# An antibody Fv against a Thermoprotei transcription elongation factor

The target was a transcription elongation factor from Thermoprotei, possibly one domain of it, and the binder was an antibody Fv. Nothing was measured experimentally: all structures and binding effects are computational predictions.

Target sequence: MGKVFLVGDSLGRRRRGRRIRPRPKRKLPEIFQCPRCGEETVSVSKDKKLGVIKVICSNCGLSYQFEPNPYLHPVDYYSRFIDKFEESATGGLSIESKKVST

Starting design: VH: EVKLQESGGGLVQPGGSMKLSCVASGFDISDALLSWVRQSPEKGLEWVAEIKNEDLNYATHYAESVKGKFIISRDDSKSRLYLQMNSLRAEDTGIYYCVLREGNIPMQDYWGQGTSVTVSS VL: DIQLTQSPAFMAASPGEKVTITCSVSSSSSSSSVHWYQQKSETSPKPWIYGTSNLVSGVPVRFSGSGSGTSYSLTISSMEAEDAATYYCQQLRRNYTTFGGGTKLEIK

Structure prediction before any mutation:
């Protein structure tokens, strides 16, 4: 049964017959909608050099950085990313106007 | 003040080559996405190519009409964007704009004044 | 691939008239948005509306944008002479960009 390619990973090494401890299976990265360009291309990652969390749209380049917090999930950082974007974009709309849901 | 200035355009024969340059002043381009957009009377605005920033591994993307002919590149230390154009044809004629999209301000694309490229015998 | 069709290609409006320019996308993505540019004669395009409905700083509030899916519009609530220009819609899709054909708006 032809196997599945994981995004960004290669699993070819396990076919070499060496004793390789299985790595935890990576889930597909969570991808979010960009508030600027509309494409589902926003990802959350840790920048190893700076030790920060980067949230970046791979399509239009919109990005913000956040302090790491081990209790936060990617969706929490995405929420903060949205808040920063809306705060910066406010020119004639209140920040809460698009957030209101019934 | 943010300013983009293109150069290197002019007249070139079909099959020829030309290299466009764009210099940015008044800011650091390293976090920006950079692109070339051309304009002609017949086609209007036409996206040509884009090069991403360091966070996005400087990935490049091209319109199908120029794939294999044009090469976009950037030199952030010199605040420059380039477009190498090869195998030029009449349909490549137009005004070429350098375009910068900032990465951390909601929306502010900066456009240069354009440089004219004419491909004619 | 994706085509953006603007309508009308040309129109004229009297001062005070409401103007609506449309941009149709040949196929929808789940959540794409549209950007708008204003270009006056012999100048480069200027960003005007981004993310479908957000005005660029300095754009008069008589402008608005709306739409979703395959249908987007730019509206001027009351035409002024300075609004005469060509307007382009743009969509950024994964790793490529498409512009509409433009709408030339003149003042009567």

Numbering runs sequentially along each chain, rather than by an antibody scheme. Binder residues are labelled heavy-chain or light-chain, and unlabelled contact partners belong to the target.

The starting design sat over two cysteine-bearing target loops, C34–C37 and C57–C60. CDR-H2 lay along K54–N59, CDR-H3 reached R36, S63, Y64 and the helix carrying F85, and the light chain met C37 and N59. Each variant was compared with the parent sequence, meaning the best design up to that point.

## CDR-H1 and CDR-H2

Heavy-chain L33D replaced a leucine that rested against C60 and G61. Introduced into this binder, it was a predicted setback for binding. The variant could not be placed confidently on the target. Aspartate probably removed a nonpolar contact while putting a charge where it would be costly to shield from water.

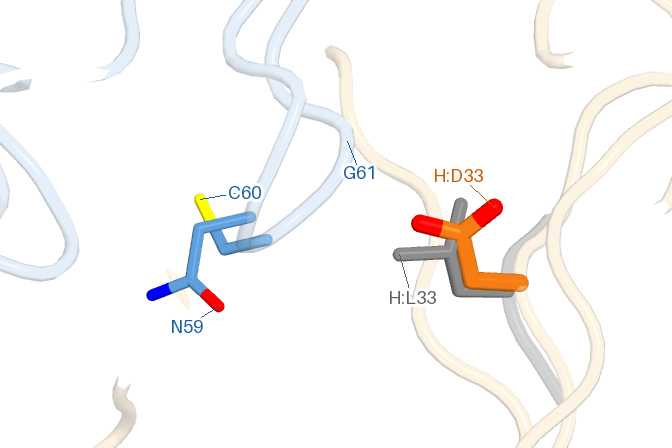
Heavy-chain L33D laid onto the parent's pose near N59, C60 and G61, with the old side chain gray, the new one orange and target residues blue. In every panel, a dashed line is a polar contact in that particular model; a bond that most other predictions lack is treated as absent in the text.

Heavy-chain E50S/K52Q changed a glutamate that grazed N59 and a lysine hydrogen-bonded to the backbone of S58 and N59. According to the prediction, the pair made the binder worse at holding the target. No reliable pose emerged. Neutral glutamine may suit those backbone carbonyls less well than lysine's ammonium group, though E50S could also have contributed.

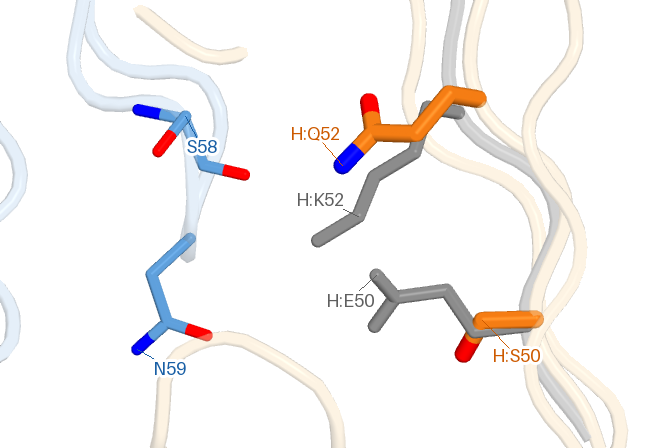
Heavy-chain E50S/K52Q laid onto the parent's pose beside S58 and N59.

Heavy-chain D55P removed an aspartate that lay against K54 and formed a salt bridge with it, while sitting near the like-charged D47. With proline in place, predicted binding fell. The pose became uncertain. Losing the salt bridge and constraining the loop's backbone plausibly outweighed any relief from repulsion.

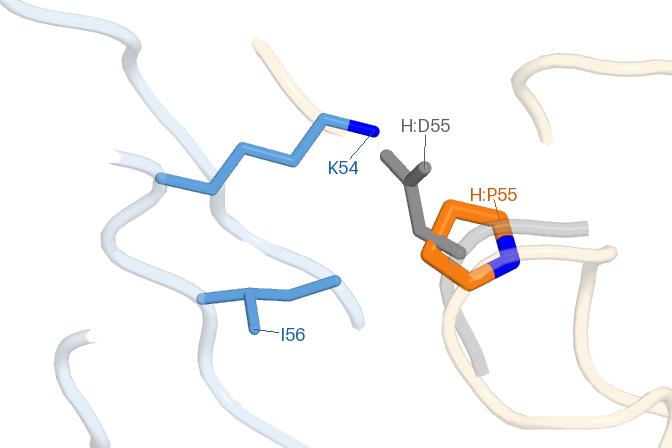
Heavy-chain D55P with target K54 and I56.

## CDR-H3 and the surrounding loops

Heavy-chain N104T altered a residue that leaned on Y64. It was a predicted gain for binding and became part of the parent sequence. T104 made a backbone hydrogen bond with Y64, and light-chain L92 settled against N59, although light-chain S33 lost its bond to C37 and light-chain R94 left E40 and T41. Threonine, branched at its β-carbon, favors an extended backbone and may have helped align the loop with the target's strand.

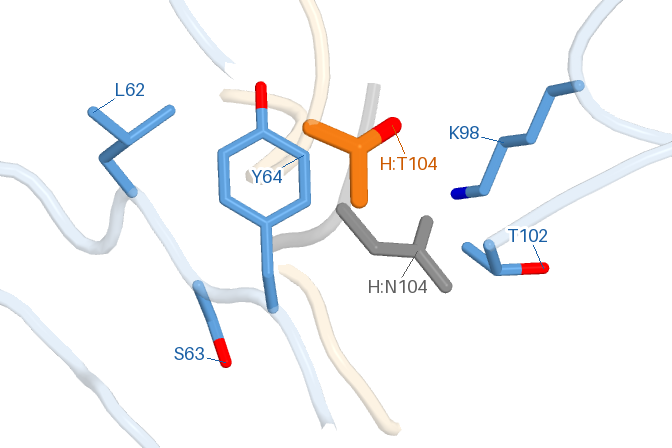
Heavy-chain N104T with target L62, S63, Y64, K98 and T102.

Heavy-chain K52L/G103S changed the lysine bonded to S58 and N59 and a glycine paired backbone to backbone with S63. Once these mutations were made, the predicted interaction was severely undermined. No dependable pose remained. Leucine cannot supply lysine's hydrogen bonds, and both variants lacking K52 had now lost ground, but neither isolated its role.

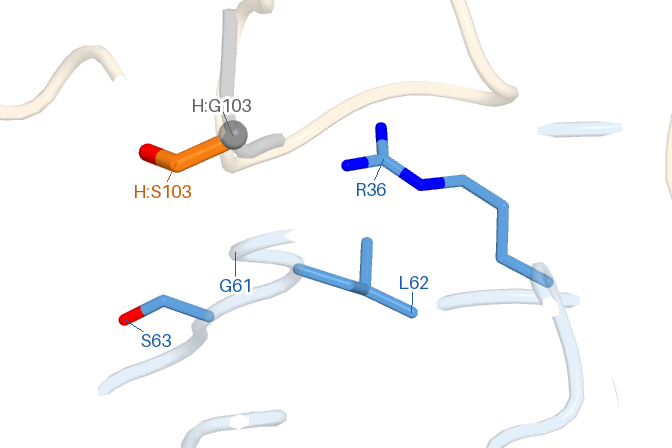
Heavy-chain G103S with target R36, G61, L62 and S63.

Heavy-chain N53S came with light-chain L92Y. The asparagine only brushed I56, while the leucine touched N59 and C60 and bonded to N59 through its backbone. According to the prediction, this variant bound about as well as the parent sequence, which was retained. S53 had no lasting contact. Y92 kept the backbone bond and lay against C37, and heavy-chain R101 gained a bond to the C60 backbone. The ring apparently traded one set of contacts for another.

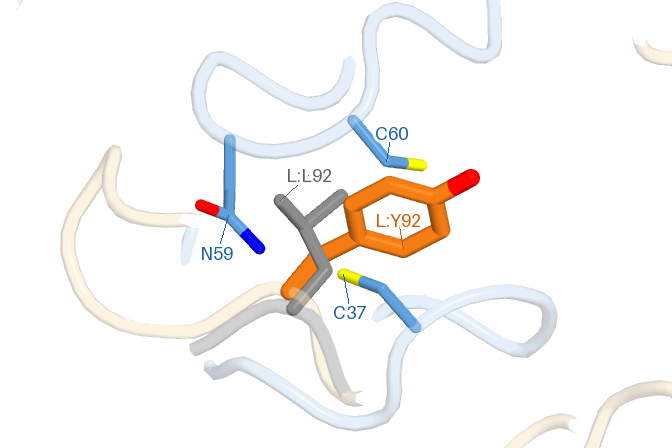
Light-chain L92Y with target C37, N59 and C60.

Light-chain Y96D replaced a tyrosine with no consistent target contact. Introduced into this binder, it was a computed setback for binding. D96 made no steady contact either, but light-chain L92 lost its packing against N59 and C60. The tyrosine may have supported CDR-L3 in a way that a small, charged residue could not.

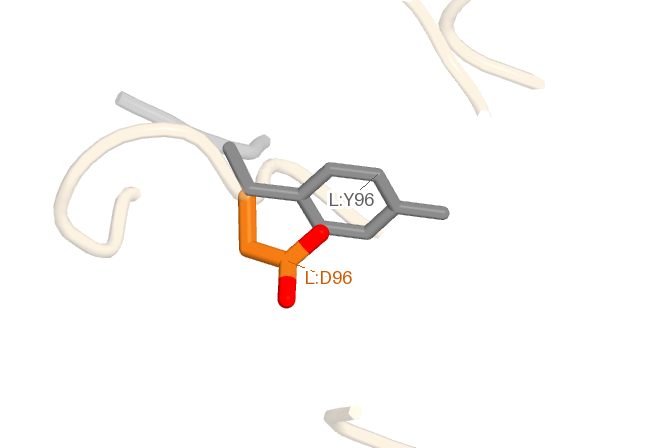
Light-chain Y96D with the parent laid onto the new pose and no target residue near enough to draw.

Heavy-chain G103V added a side chain to the glycine paired with the S63 backbone. According to the prediction, it made the binder far better at holding the target, and it was carried forward. V103 kept that pairing and nestled against G61. Heavy-chain D55 also reached I56 and, in this model, moved clear of D47. Valine probably filled empty space while steadying an extended backbone next to T104.

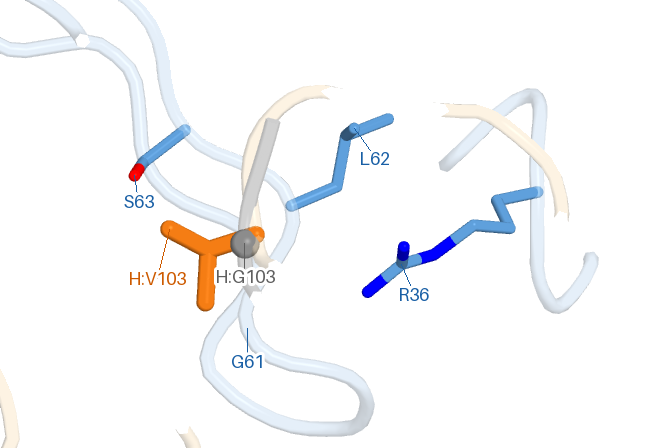
Heavy-chain G103V with target R36, G61, L62 and S63.

Heavy-chain T104N was combined with light-chain L92V. The threonine had a backbone bond to Y64 and touched Y64 and S97; the leucine had its backbone bond to N59 and touched N59 and C60. With both mutations in place, predicted binding fell sharply. The binder had no convincing placement. Undoing the earlier threonine gain probably cost something, and the shorter valine may have fallen short of the cysteine loop, but their shares were unresolved.

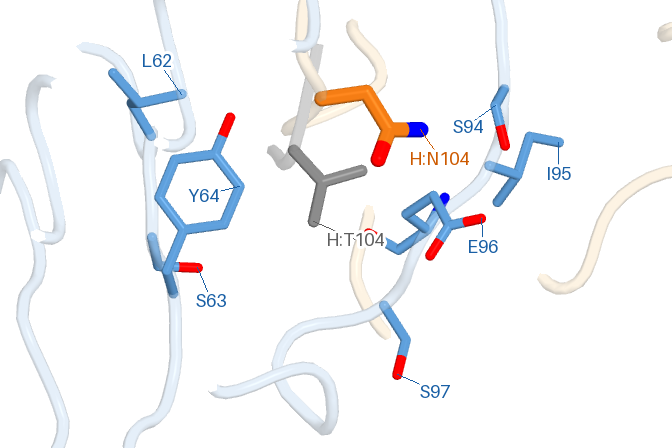
Heavy-chain T104N laid onto the parent's pose near L62–Y64 and S94–S97.

## Around the C37 loop and R36

Light-chain S33N/L92M changed a serine that only skimmed R36 and C37, together with the leucine against N59 and C60. The pair was a predicted gain for binding and entered the parent sequence. N33 hydrogen-bonded to the backbone of P35 and R36, lay against R36 and C37, and paired its own backbone with that of C37. M92 spanned C37 and C60 and kept the bond to N59.

In the heavy chain, R101 bonded to C60, V103 touched S63 and P106 bonded to R36, while packing loosened between T104 and Y64 and between P106 and A89. Asparagine's amide seemed well matched to the exposed loop backbone, and flexible methionine to the cysteines, though neither mutation could be credited alone.

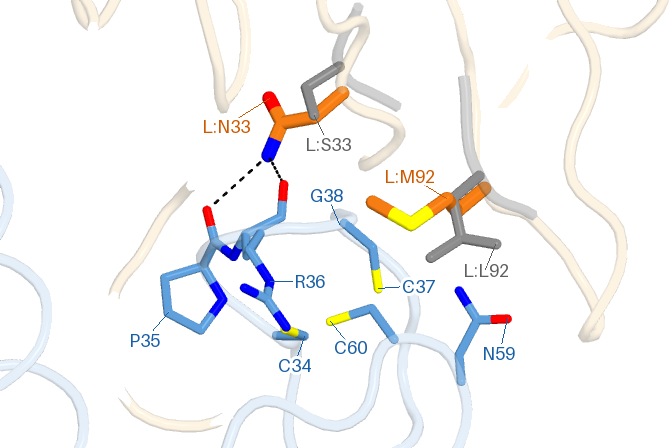
Light-chain S33N/L92M with target C34–G38, N59 and C60.

Light-chain S32G removed a side chain in marginal contact with C37, G38 and E39. Once it was made, the predicted interaction was preserved much as in the parent sequence, and the mutation was not kept. G32 still grazed C37 and G38, suggesting that the hydroxyl had contributed little.

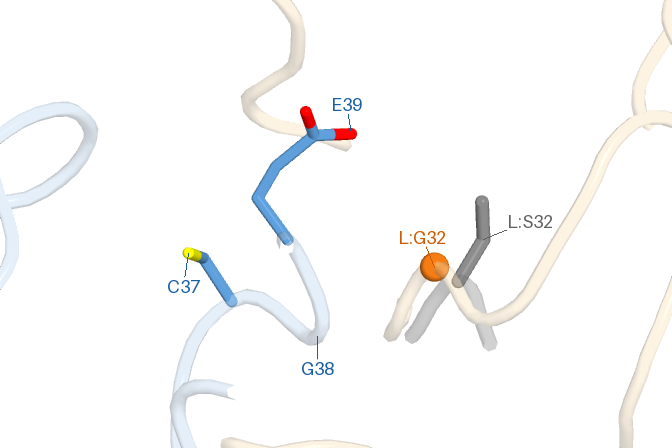
Light-chain S32G with target C37, G38 and E39.

Heavy-chain V103N/I105L changed the valine against G61 and S63 and an isoleucine whose backbone bonded to R36. According to the prediction, this variant bound about the same as the parent sequence, so it was set aside. Both positions kept their backbone bonds. N103 gave up valine's packing, while L105 met L93, S94 and I95, and heavy-chain V2, F27 and E102 also touched I95. Bonds from heavy-chain R101 to C60, heavy-chain P106 to R36 and light-chain N33 to P35 disappeared. New contacts with the target's tail may have offset these central losses.

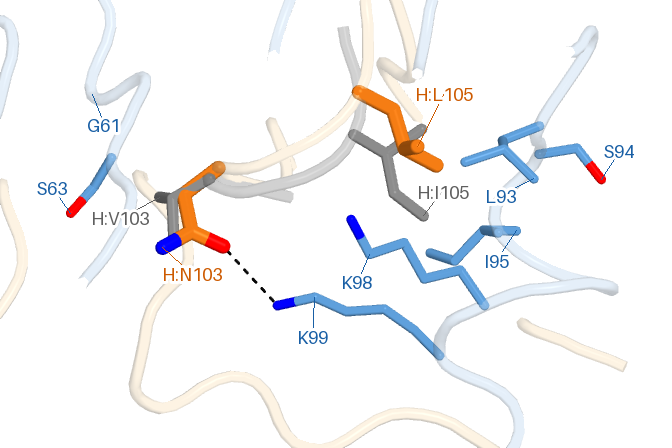
Heavy-chain V103N/I105L with target G61, S63, L93–I95, K98 and K99.

Heavy-chain D28E accompanied light-chain R94F. The aspartate only just reached V100, and the arginine bonded to E39 through its backbone. Introduced into this binder, the pair was a neutral change for predicted binding and was not retained. E28 had no stable contact, F94 brushed E39 and N59, and A89 exchanged light-chain Y50 for heavy-chain P106 as its partner. Both mutated positions appeared peripheral.

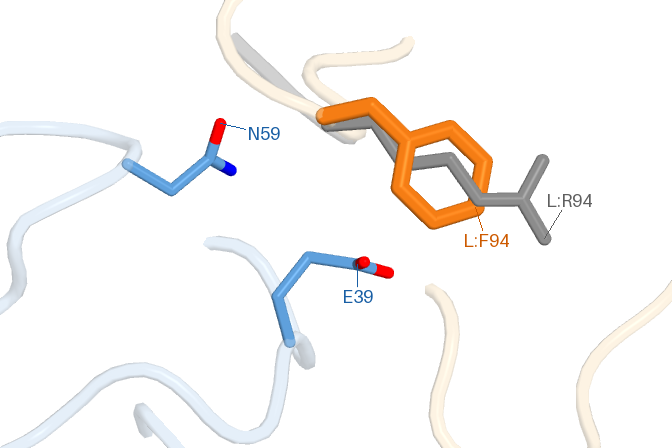
Light-chain R94F with target E39 and N59.

Light-chain G51F/R93F replaced a glycine at the edge of R36 and an arginine that lay against E39 in a salt bridge. According to the prediction, the pair made the binder much worse at holding the target. F51 pressed against P35 and R36, while F93 touched E39 without the charge pairing. Heavy-chain P106 gained contact with A89 but lost its bond to R36, and the bonds from heavy-chain R101 to C60 and light-chain N33 to P35 also vanished. The ring at 51 may have crowded the target loop, although the lost salt bridge was another candidate.

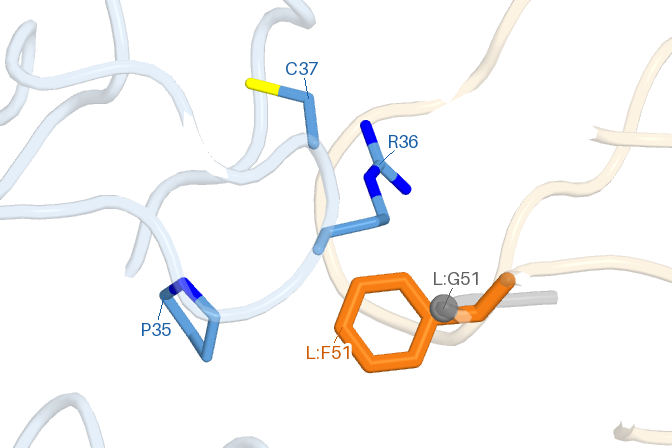
Light-chain G51F with target P35, R36 and C37.

Light-chain R93S changed the same salt-bridging arginine on its own. With serine in place, predicted binding stayed level, and the parent sequence stood. S93 and light-chain S30 both hydrogen-bonded to E39, apparently compensating. The salt bridge was therefore replaceable, which pointed toward the added rings as the trouble in the preceding variant.

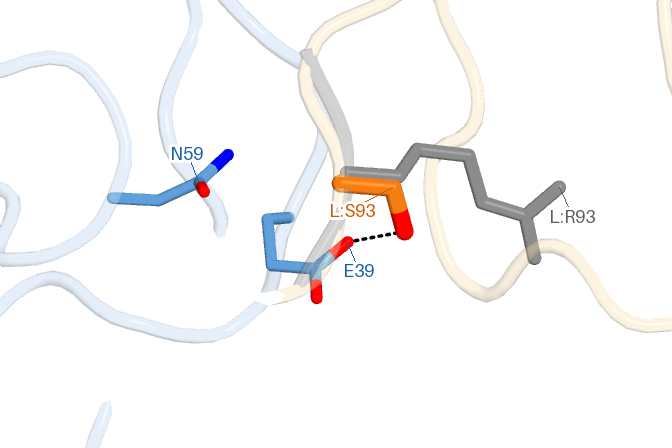
Light-chain R93S with target E39 and N59.

## CDR-H3 between R36 and the S63 strand

Heavy-chain E102N/I105V changed two residues that bonded to R36 through their backbones. The pair was binding-neutral in the prediction and was not adopted. N102 and V105 kept those bonds, consistent with the loop's path mattering more here than these side chains.

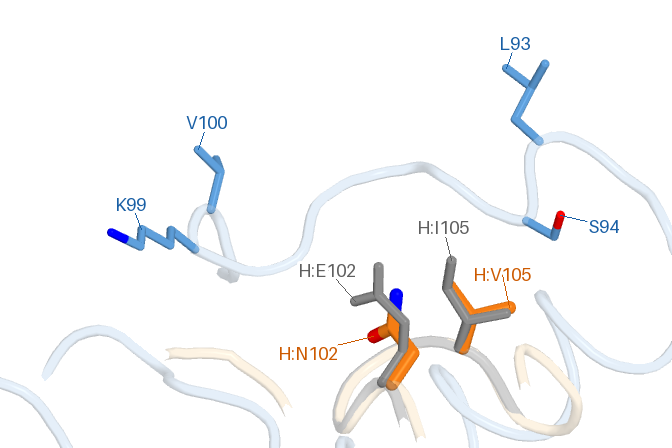
Heavy-chain E102N/I105V with target L93, S94, K99 and V100.

Heavy-chain V103Y came with light-chain Y96L. The valine touched G61 and S63 and paired with the S63 backbone, while the tyrosine grazed N59. Once both mutations were made, the predicted interaction was undermined. Y103 kept the backbone pairing but lay against K98 instead, and L96 still only brushed N59. Heavy-chain D55 lost I56, and heavy-chain R101 lost its bond to C60. The ring may have been too large for valine's niche, though removing light-chain Y96 had also been unfavorable before.

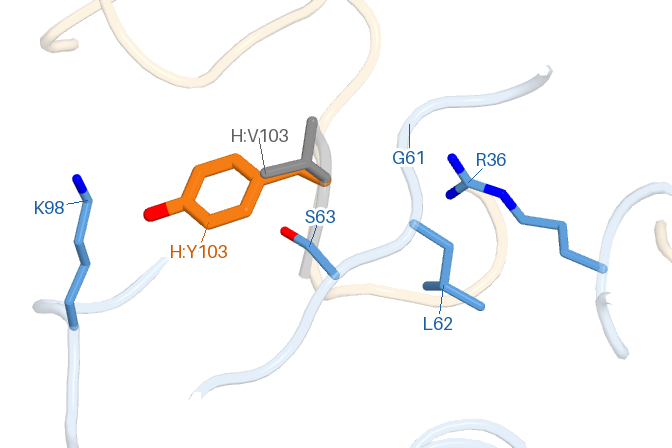
Heavy-chain V103Y with target R36, G61–S63 and K98.

## The interface as a whole

The best design carried heavy-chain G103V/N104T and light-chain S33N/L92M. It was predicted to bind far better than the starting design, with a confidently modelled interface.

Final design: VH: EVKLQESGGGLVQPGGSMKLSCVASGFDISDALLSWVRQSPEKGLEWVAEIKNEDLNYATHYAESVKGKFIISRDDSKSRLYLQMNSLRAEDTGIYYCVLREVTIPMQDYWGQGTSVTVSS VL: DIQLTQSPAFMAASPGEKVTITCSVSSSSSSSNVHWYQQKSETSPKPWIYGTSNLVSGVPVRFSGSGSGTSYSLTISSMEAEDAATYYCQQMRRNYTTFGGGTKLEIK

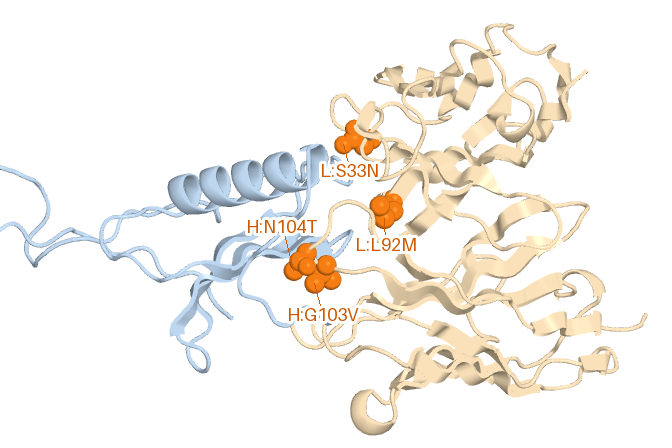
The final complex, with the target pale blue, the binder pale orange and side chains that differ from the start as orange spheres.

The predictions favored a binder that hydrogen-bonds to this target's backbone and packs closely around it. Along G61–Y64, that meant compact, β-branched valine and threonine at heavy-chain 103 and 104. At the cysteine loops, they favored an amide at light-chain 33 together with a flexible nonpolar residue at light-chain 92. R36 was held by the CDR-H3 backbone, with heavy-chain P106 and light-chain Y50 covering F85.

They also favored keeping nonpolar heavy-chain L33 against C60 and G61, acidic heavy-chain D55 beside K54, aromatic light-chain Y96 and, less certainly, heavy-chain K52 at S58 and N59. Light-chain 32, 93 and 94 and heavy-chain 28, 53, 102 and 105 tolerated the changes tried, apart from the variant with phenylalanine at light-chain 93. The predictions argued against aspartate at heavy-chain 33 or light-chain 96 and proline at heavy-chain 55. On the evidence of paired mutations only, they also discouraged bulky rings at light-chain 51 or heavy-chain 103.